Side-chain requirements of a minibinder against a putative 3-hydroxybutyryl-CoA dehydrogenase

The target was a putative 3-hydroxybutyryl-CoA dehydrogenase, possibly represented by a single domain.

Target sequence: MTTVAIIGAGPLGRRLALGAARAGFRVLLEDVMPGNLHHARERMRQELGPEALPSVGFVSSIEDAVREADLVIDCVPDELESKLEILWLVDRMAPPRTVIATPTTNLSIADLASCTNRPEKCIAIADSQLGLAAGADVVLCAGPATSEETVALVCDFWRKLGFEAAVERSQA

Starting minibinder sequence: SSSFFSEPSEPFRKYVRRILKRKLGMTEEEVRSMDRAERAELLEANPGRPTPSELSVLLAYMRYLEAEANQ

Modelled complex:
Amino acid sequence: MTTVAIIGAGPLGRRLALGAARAGFRVLLEDVMPGNLHHARERMRQELGPEALPSVGFVSSIEDAVREADLVIDCVPDELESKLEILWLVDRMAPPRTVIATPTTNLSIADLASCTNRPEKCIAIADSQLGLAAGADVVLCAGPATSEETVALVCDFWRKLGFEAAVERSQA
Amino acid sequence: SSSFFSEPSEPFRKYVRRILKRKLGMTEEEVRSMDRAERAELLEANPGRPTPSELSVLLAYMRYLEAEANQ
């Protein structure tokens, strides 16, 4: 797993992009708002060394962000309609192999995954702060369909960023 | 007792009810009383009324209804 797409260049998306770039991932950071993308580019230039910065692409379309992604993290607002709209787009534009991790503390991963054609590749990140302090625990919520391969991939991503992930499985 | 059956959350059902009312003029109860063919006909009779995302939500809900009926 080498390419991570991050949808939404707000504070959470920028922190994830920074951490993933420092960990050696190829990162595609997407935002539809030019101002958000410009701000993210400036912040990343300041915080990454010259060796890591070229690993970050800044794109304004979801298709460009997810076309080659192994992992997509949707950092859109944590409300149902926004999540469902983004999941629909990502599900249709990303390769069949692509895992979708969605930060949410308020929504059911079972509901969200049920609206995709890849429910086994969907997982929730239950800590919406996603503060990337080294050594902080991350909580993942696997839905009833989430495969063990999906859990392992996302746990590996977090471990490479310096976090240990705890996994909660949804009880149906 | 235990359930082996994942019910949609209340926020999800509320959103489904809103889509059904606004886009199809239907209630949850009316759709529940339909069979698979009737539900398919409902969607085919209203092309473009639900957005693509809303359609994926309705299809997920209808799959839930079919699964519930088979228990």
């Amino acid at each position: 797993m080498t390419t991570v797409a991050i949808i939404g260049a707000g504070p959470l998306g920028r922190r994830l992009a920074l951490g993933a770039a420092r960990a050696g991932f190829r990162v595609l950071l997407e935002d539809v708002m030019p101002g958000n993308l410009h701000h993210a580019r400036e912040r990343m230039r300041q915080e990454l060394g010259p060796e890591a910065l070229p690993s970050v692409g800044f794109v304004s379309s979801i298709e460009d962000a997810v076309r080659e992604a192994d992992l997509v993290i949707d950092c859109v607002p944590d409300e149902l309609e926004s999540k469902l709209e983004i999941l629909w787009l990502v599900d249709r534009m990303a390769p069949p192999r692509t895992v979708i991790a969605t930060p949410t503390t308020n929504l059911s991963i079972a509901d969200l995954a049920s609206c995709t054609n890849r429910p086994e590749k969907c997982i929730a990140i239950a800590d919406s702060q996603l503060g990337l302090a080294a050594g902080a625990d991350v909580v993942l919520c696997a839905g009833p369909a989430t495969s063990e391969e999906t859990v392992a991939l996302v746990c590996d991503f977090w471990r490479k960023l310096g976090f240990e992930a705890a996994v909660e499985r949804s009880q149906a | 007792s235990s359930s082996f059956f994942s019910e949609p959350s209340e926020p999800f059902r509320k959103y489904v009810r809103r889509i059904l009312k606004r886009k199809l003029g239907m209630t949850e109860e009316e759709v529940r009383s339909m069979d698979r063919a009737e539900r398919a006909e409902l969607l085919e009779a209203n092309p473009g009324r639900p957005t693509p995302s809303e359609l994926s939500v309705l299809l997920a809900y209808m799959r839930y209804l079919e699964a519930e009926a088979n228990q």

All structures and substitution effects described here were computed, and none was measured experimentally.

1. The first variant, F4Y/S9F/R18D, altered three binder residues. F4 grazed target A172, S9 hydrogen-bonded to target D111 through both backbone and side chain, and R18 formed a salt bridge with target E81. The combination was predicted to be strongly deleterious, and no reliable complex was obtained. Phenylalanine lacks the serine hydroxyl and aspartate would put like charge beside E81, so either could have been responsible.

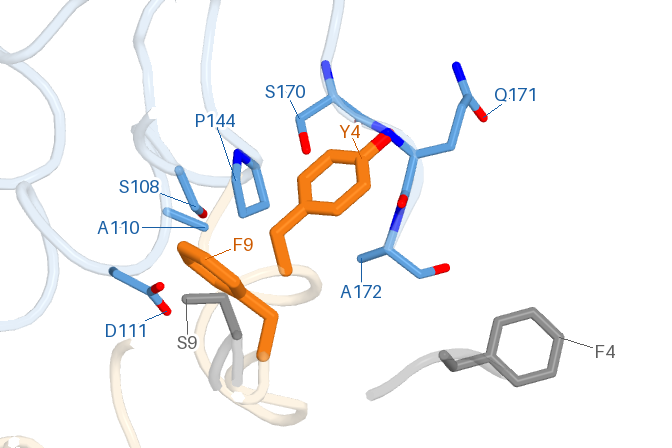
Binder substitutions S9F and F4Y near target D111 and A172, with old side chains in gray, new ones in orange and target residues in blue. Only one of the repeated predictions is pictured each time, with dashes for its possible hydrogen bonds; the text counts only contacts that most of the models share.

2. In S9N/S53W/S56D, the loop serine bonded to D111 was replaced along with two serines of binder helix 4. S53 lay against target E85 and W88, while S56 brushed W88 and C115. This was a much poorer predicted binder than the reference, still the starting design, and its placement was uncertain. Tryptophan may have been too large for this close approach, and aspartate poorly suited to a largely nonpolar patch.

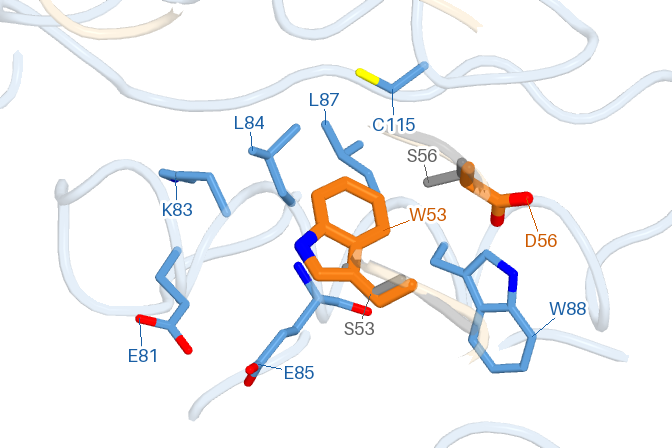
S53W and S56D beside target L84, E85, W88 and C115.

3. F4A/F12R/P52F/S56Y replaced F12, which rested on target D111 and C115 from binder helix 1, and P52, which met W88, as well as the lightly engaged F4 and S56. It was expected to reduce affinity greatly, with no dependable binding mode. Two added aromatic rings could have crowded W88, although exchanging a hydrophobic residue for a charged one at position 12 was also a plausible cause.

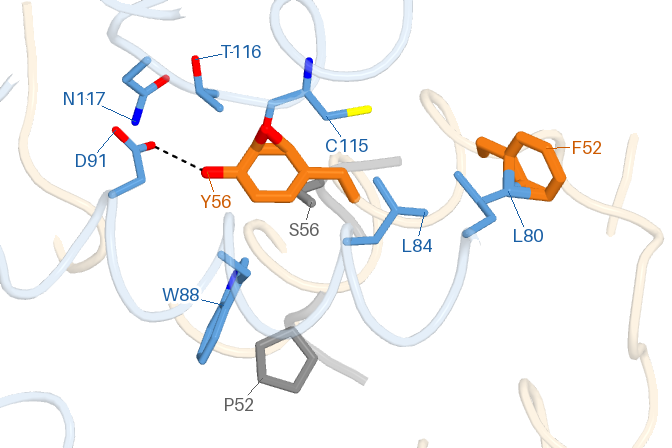
S56Y and P52F with target L84, W88 and C115.

4. P8V/P11E/S53H combined changes at two binder prolines, in marginal contact with target D111 and L80 respectively, with a histidine for the serine facing E85 and W88. The predicted effect was severely deleterious, leaving the interface unresolved. As in variant 2, position 53 had received a ring, which hinted at limited room there. Removing the prolines may also have loosened the start of helix 1.

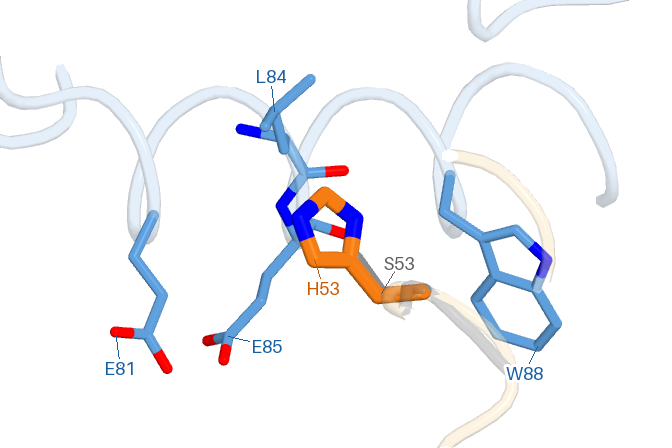
S53H among target E81, L84, E85 and W88.

5. S53A/R63K removed the hydroxyl from the serine beside E85 and W88 and replaced an arginine that hydrogen-bonded to the backbone of target S114. The pair was predicted to be about neutral, and the reference was kept. A53 preserved the packing of serine, whereas K63 made no persistent target contact. Neither the hydroxyl nor the arginine bond seemed essential, though a gain at one site could have masked a loss at the other.

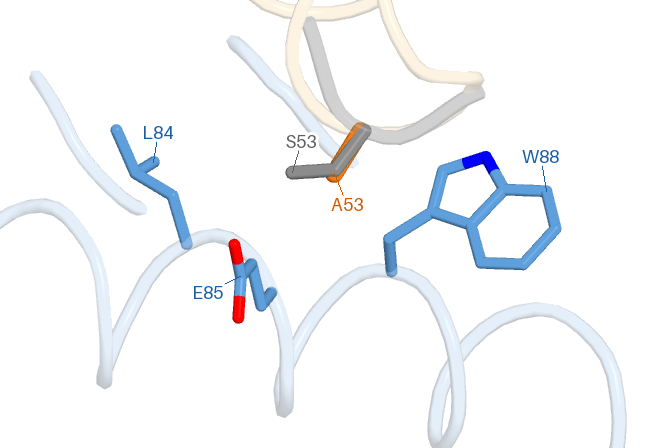
S53A next to target L84, E85 and W88.

6. The next variant was F4M/F12Y/V57A/A60R. Besides F4 near A172 and F12 on D111 and C115, it changed binder V57, which contacted target L84, and A60, which sat against target S114 and C115. A large reduction in affinity was expected, and the binder could not be positioned reliably. Arginine in place of a closely packed alanine was a likely obstacle, but its effect was not isolated.

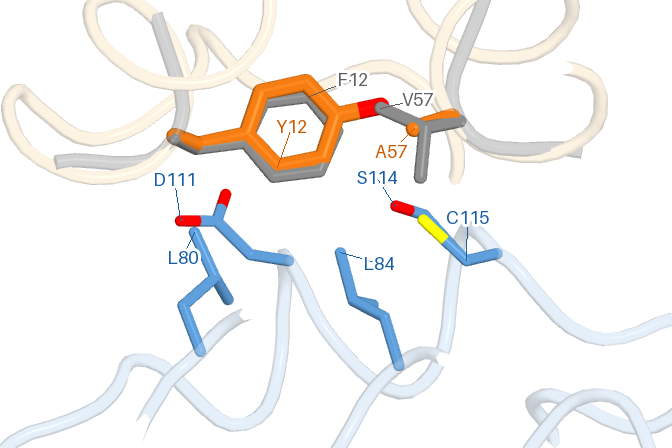
F12Y and V57A near target L84, D111 and C115.

7. P11A/F12M/Y15R was confined to binder helix 1, where P11 skimmed L80, F12 met D111 and C115, and Y15 lay across target L80, E81 and L84. The result was a far poorer predicted binder without a credible pose. Arginine might pair with E81, but it would probably cover the two leucines less well than an aromatic ring.

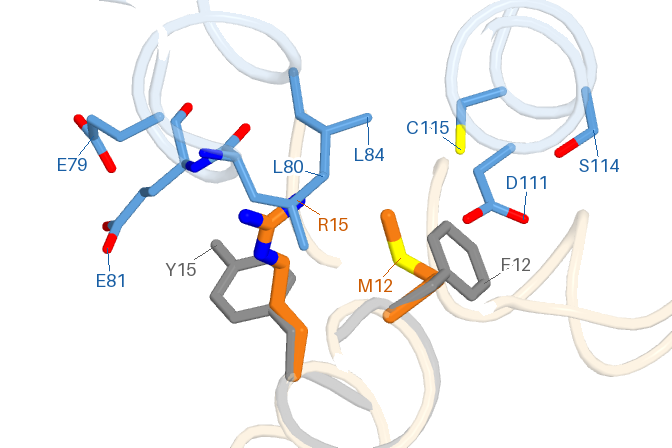
Y15R and F12M facing target L80, E81, L84 and D111.

8. S6E/F12L/S53A changed a binder loop serine lightly touching target A110 and A172, the phenylalanine on D111 and C115, and the serine on E85 and W88. Together these were predicted to be highly deleterious, and no trustworthy complex emerged. Since S53A had been tolerated in variant 5, suspicion fell on the other two substitutions. Glutamate, for instance, would bring negative charge toward the region around D111.

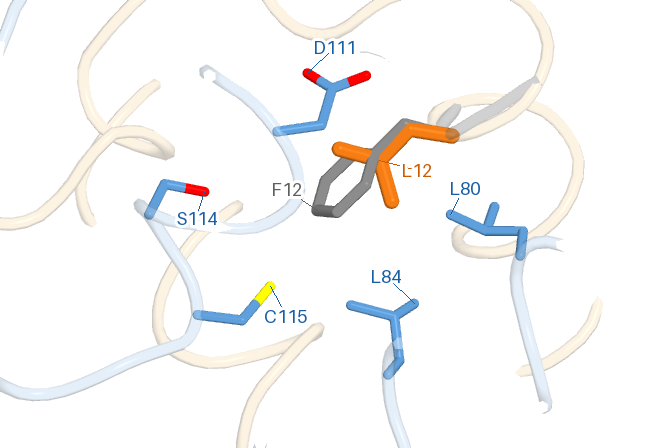
F12L with target L80, L84, D111 and C115.

9. In S3E/F4I/A60R, the original S3 had no lasting target contact, F4 only grazed A172, and A60 packed against S114 and C115. The variant was expected to reduce affinity sharply and gave no well-defined interface. A60R had now appeared in two such variants, supporting the inference that a long side chain did not fit there, although F4 had also changed in both.

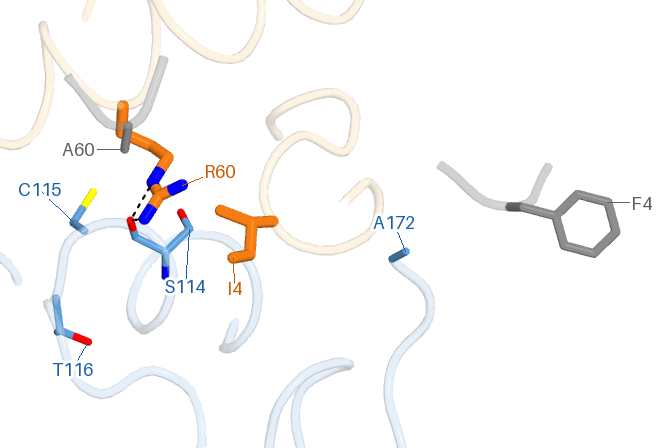
A60R and F4I beside target S114, C115 and A172.

10. F5L/S6N/R18P/V57R replaced the noncontacting F5, the peripheral S6 near A110 and A172, the R18 paired with E81, and the V57 resting on L84. It proved a much poorer predicted binder, with an uncertain docking arrangement. Proline would remove the salt bridge and could distort helix 1, while arginine would press a large charged group against a leucine.

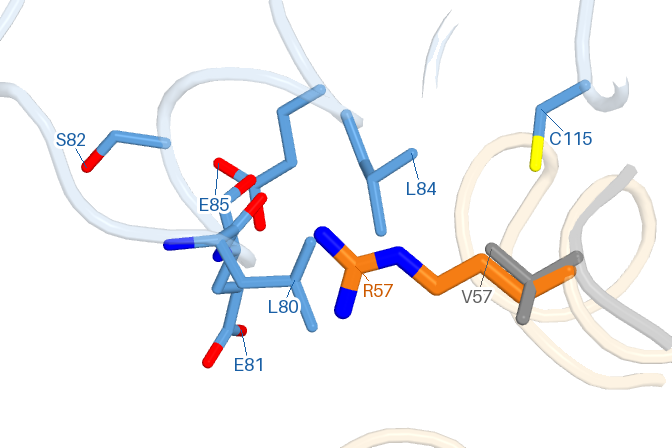
V57R near target E81, L84 and E85.

11. F12L/V57A/L59F shortened the binder residues on D111 and C115 (F12) and on L84 (V57), and enlarged L59, which made no regular target contact. This combination was predicted to be beneficial and became the reference. L12 kept only the D111 contact, A57 lightly touched L84 and C115, and F59 remained unengaged. Binder S53 shifted from W88 to L84, and S56 settled onto C115, suggesting that smaller side chains let helix 4 reseat. F12L and V57A had each appeared in a deleterious variant, so those earlier losses probably depended on the accompanying substitutions.

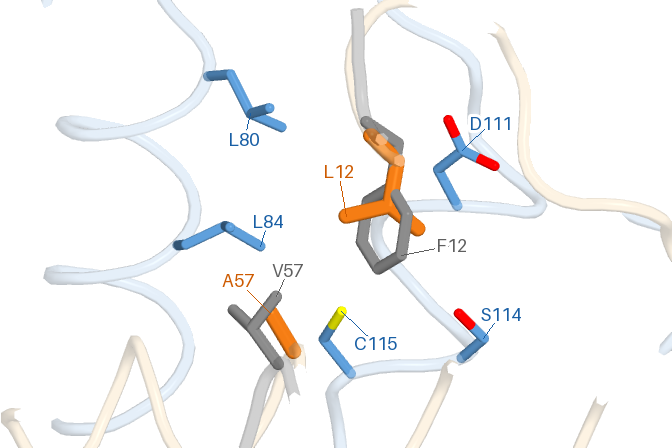
F12L and V57A opposite target L84, D111 and C115.

12. S9Y/S53F placed aromatic residues at two binder serines, S9 bonded to D111 and S53 now against L84 and E85. A large loss of affinity was expected, and the complex could not be modelled with confidence. Every ring tried at either position had accompanied such a loss, consistent with both sites needing small residues, though neither was tested alone.

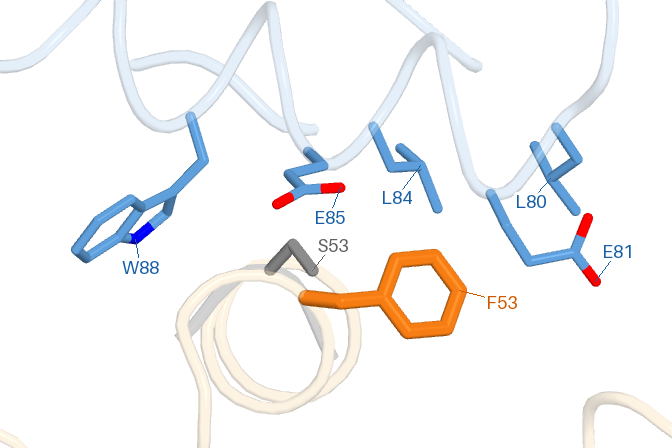
S53F among target E81, L84, E85 and W88.

13. S53A/S56A removed the hydroxyls from the binder serines packed on L84 and E85 (S53) and on C115 (S56). It was a better predicted binder and was carried forward as the reference. A53 lay against E81 and E85, and A56 contacted L84, W88 and C115. Binder L55 and F59 now reached W88, and Y15 gained a hydrogen bond to E81. Alanine favors helices and is easier to bury than serine, which probably allowed a closer fit. The near neutrality of variant 5 pointed tentatively to S56A as the larger contributor.

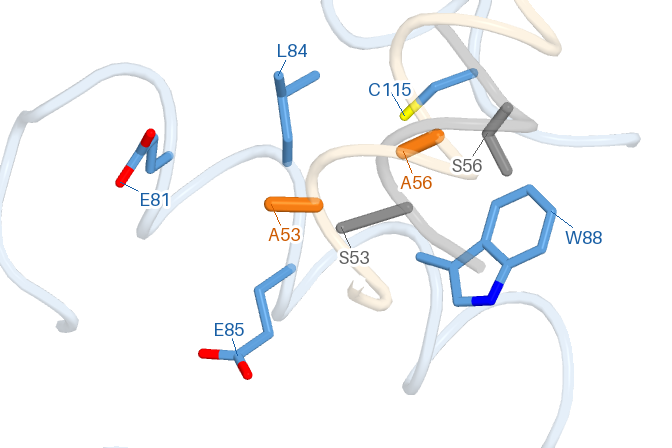
S53A and S56A against target E81, L84, E85, W88 and C115.

14. F4L/R18K/A56T/A60P altered binder F4, by then resting on target A145, and R18, still paired with E81. It also replaced A56, nestled among L84, W88 and C115, and A60 on S114 and C115. The prediction was strongly deleterious, with no reliable pose. Lysine preserved the charge, so likelier causes were proline disrupting helix 4 and branched threonine crowding a site that alanine had filled.

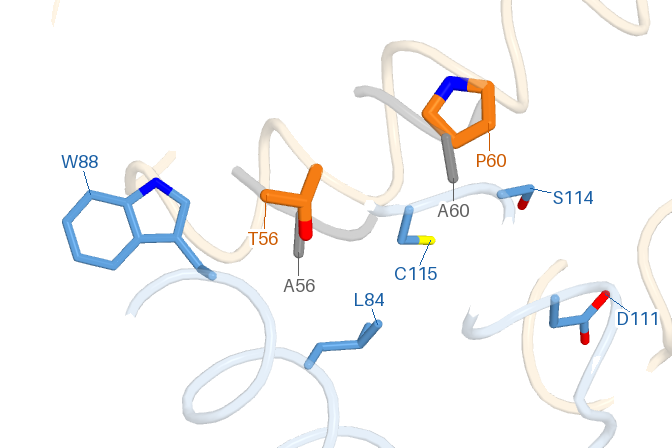
A56T and A60P with target L84, W88, S114 and C115.

15. A53S/L55S/A60L restored serine at the binder position facing E81 and E85, shortened the leucine on W88, and enlarged the alanine on S114 and C115. This variant was expected to reduce affinity greatly. It nevertheless retained those contacts, with S53 adding L84 and L60 adding D111, so the contacts alone did not explain the loss. Serine may have covered W88 less effectively, or L60 may have held the helix away from the target.

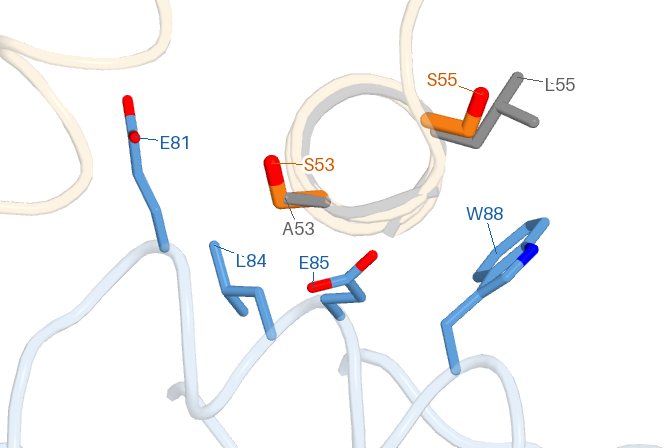
A53S and L55S beside target E81, L84, E85 and W88.

16. In P8M/I19T/L55M/Y61F, only binder L55, on W88, had a substantial target contact, since P8 skimmed D111 and neither I19 nor Y61 engaged the target consistently. The set was expected to enhance affinity and became the reference. The new residues largely reproduced the old contacts. However, binder Y64 gained hydrogen bonding to D111 and packing on S114, while Y15 lost its hydrogen bond to E81. The benefit may have come from a subtle repositioning of helix 4, which could not be assigned to one substitution.

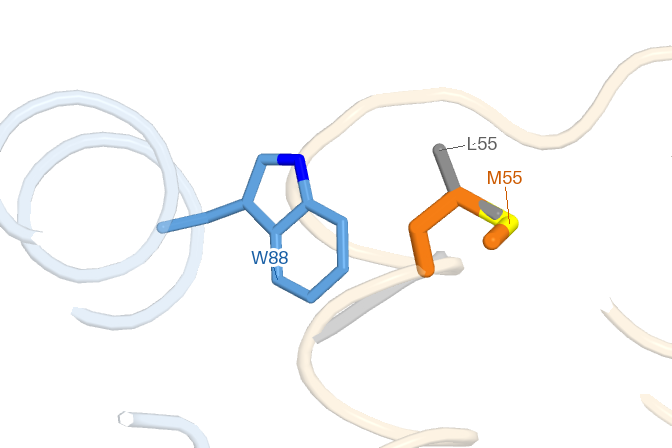
L55M next to target W88.

17. S6K/L12F/A56T/R63Y changed binder S6 on A172, L12 on D111, and A56 on L84, W88 and C115. It also replaced R63, which now packed on S114 and hydrogen-bonded to the backbone of target T116. The variant was a far poorer predicted binder, with no convincing complex, and the reference was retained. A56T was shared with variant 14, again suggesting a tight site. Phenylalanine at position 12, acceptable in the starting design, may no longer have fitted the adjusted interface.

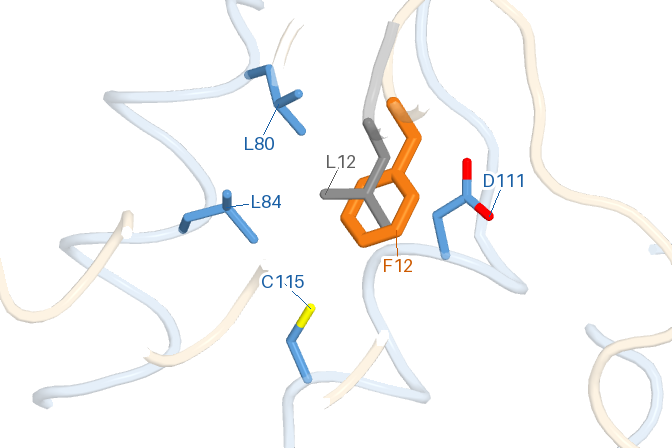
L12F near target L80, L84, D111 and C115.

The best design was variant 16, which carried P8M/F12L/I19T/S53A/L55M/S56A/V57A/L59F/Y61F, accumulated through variants 11, 13 and 16. It was a far better predicted binder than the starting design, and its interface was modelled with confidence.

Final minibinder sequence: SSSFFSEMSEPLRKYVRRTLKRKLGMTEEEVRSMDRAERAELLEANPGRPTPAEMAALFAFMRYLEAEANQ

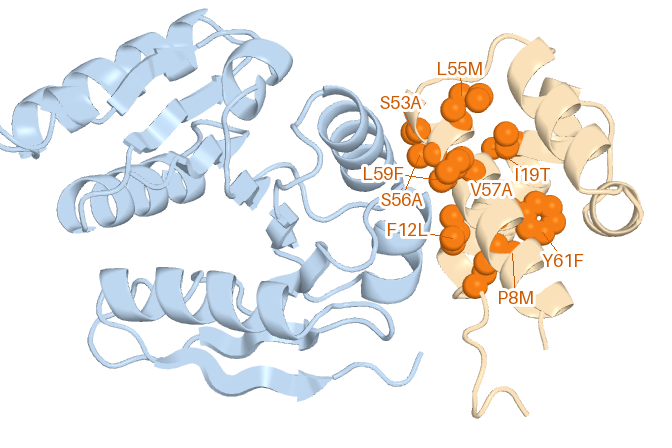
The final complex, with the target in pale blue, the binder in pale orange and side chains that differ from the start as orange spheres.

The predictions favored a binder helix lying close against target L84, E85, W88, S114 and C115, with alanines at binder positions 53, 56 and 60 and room left by a small residue at 57. Larger nonpolar residues suited the margins, where P52, M55 and F59 surrounded W88 and F59 also reached C115 and N117. From helix 1, the aromatic Y15 covered L80, E81 and L84, while the moderately sized L12 rested on D111. Target D111 was the main polar anchor, hydrogen-bonded by a small loop serine at position 9 and a tyrosine at 64. R63 added a bond to the T116 backbone, although lysine had been tolerated there earlier.

The predictions disfavored rings at binder positions 9 and 53, anything larger than alanine or serine at 56, bulky residues or proline at 60, and arginine at 12, 15 or 57. Aspartate and proline at 18, near target E81, also appeared only in deleterious variants. Because substitutions were always made in groups, these preferences remain inferences, best supported where the same pattern recurred.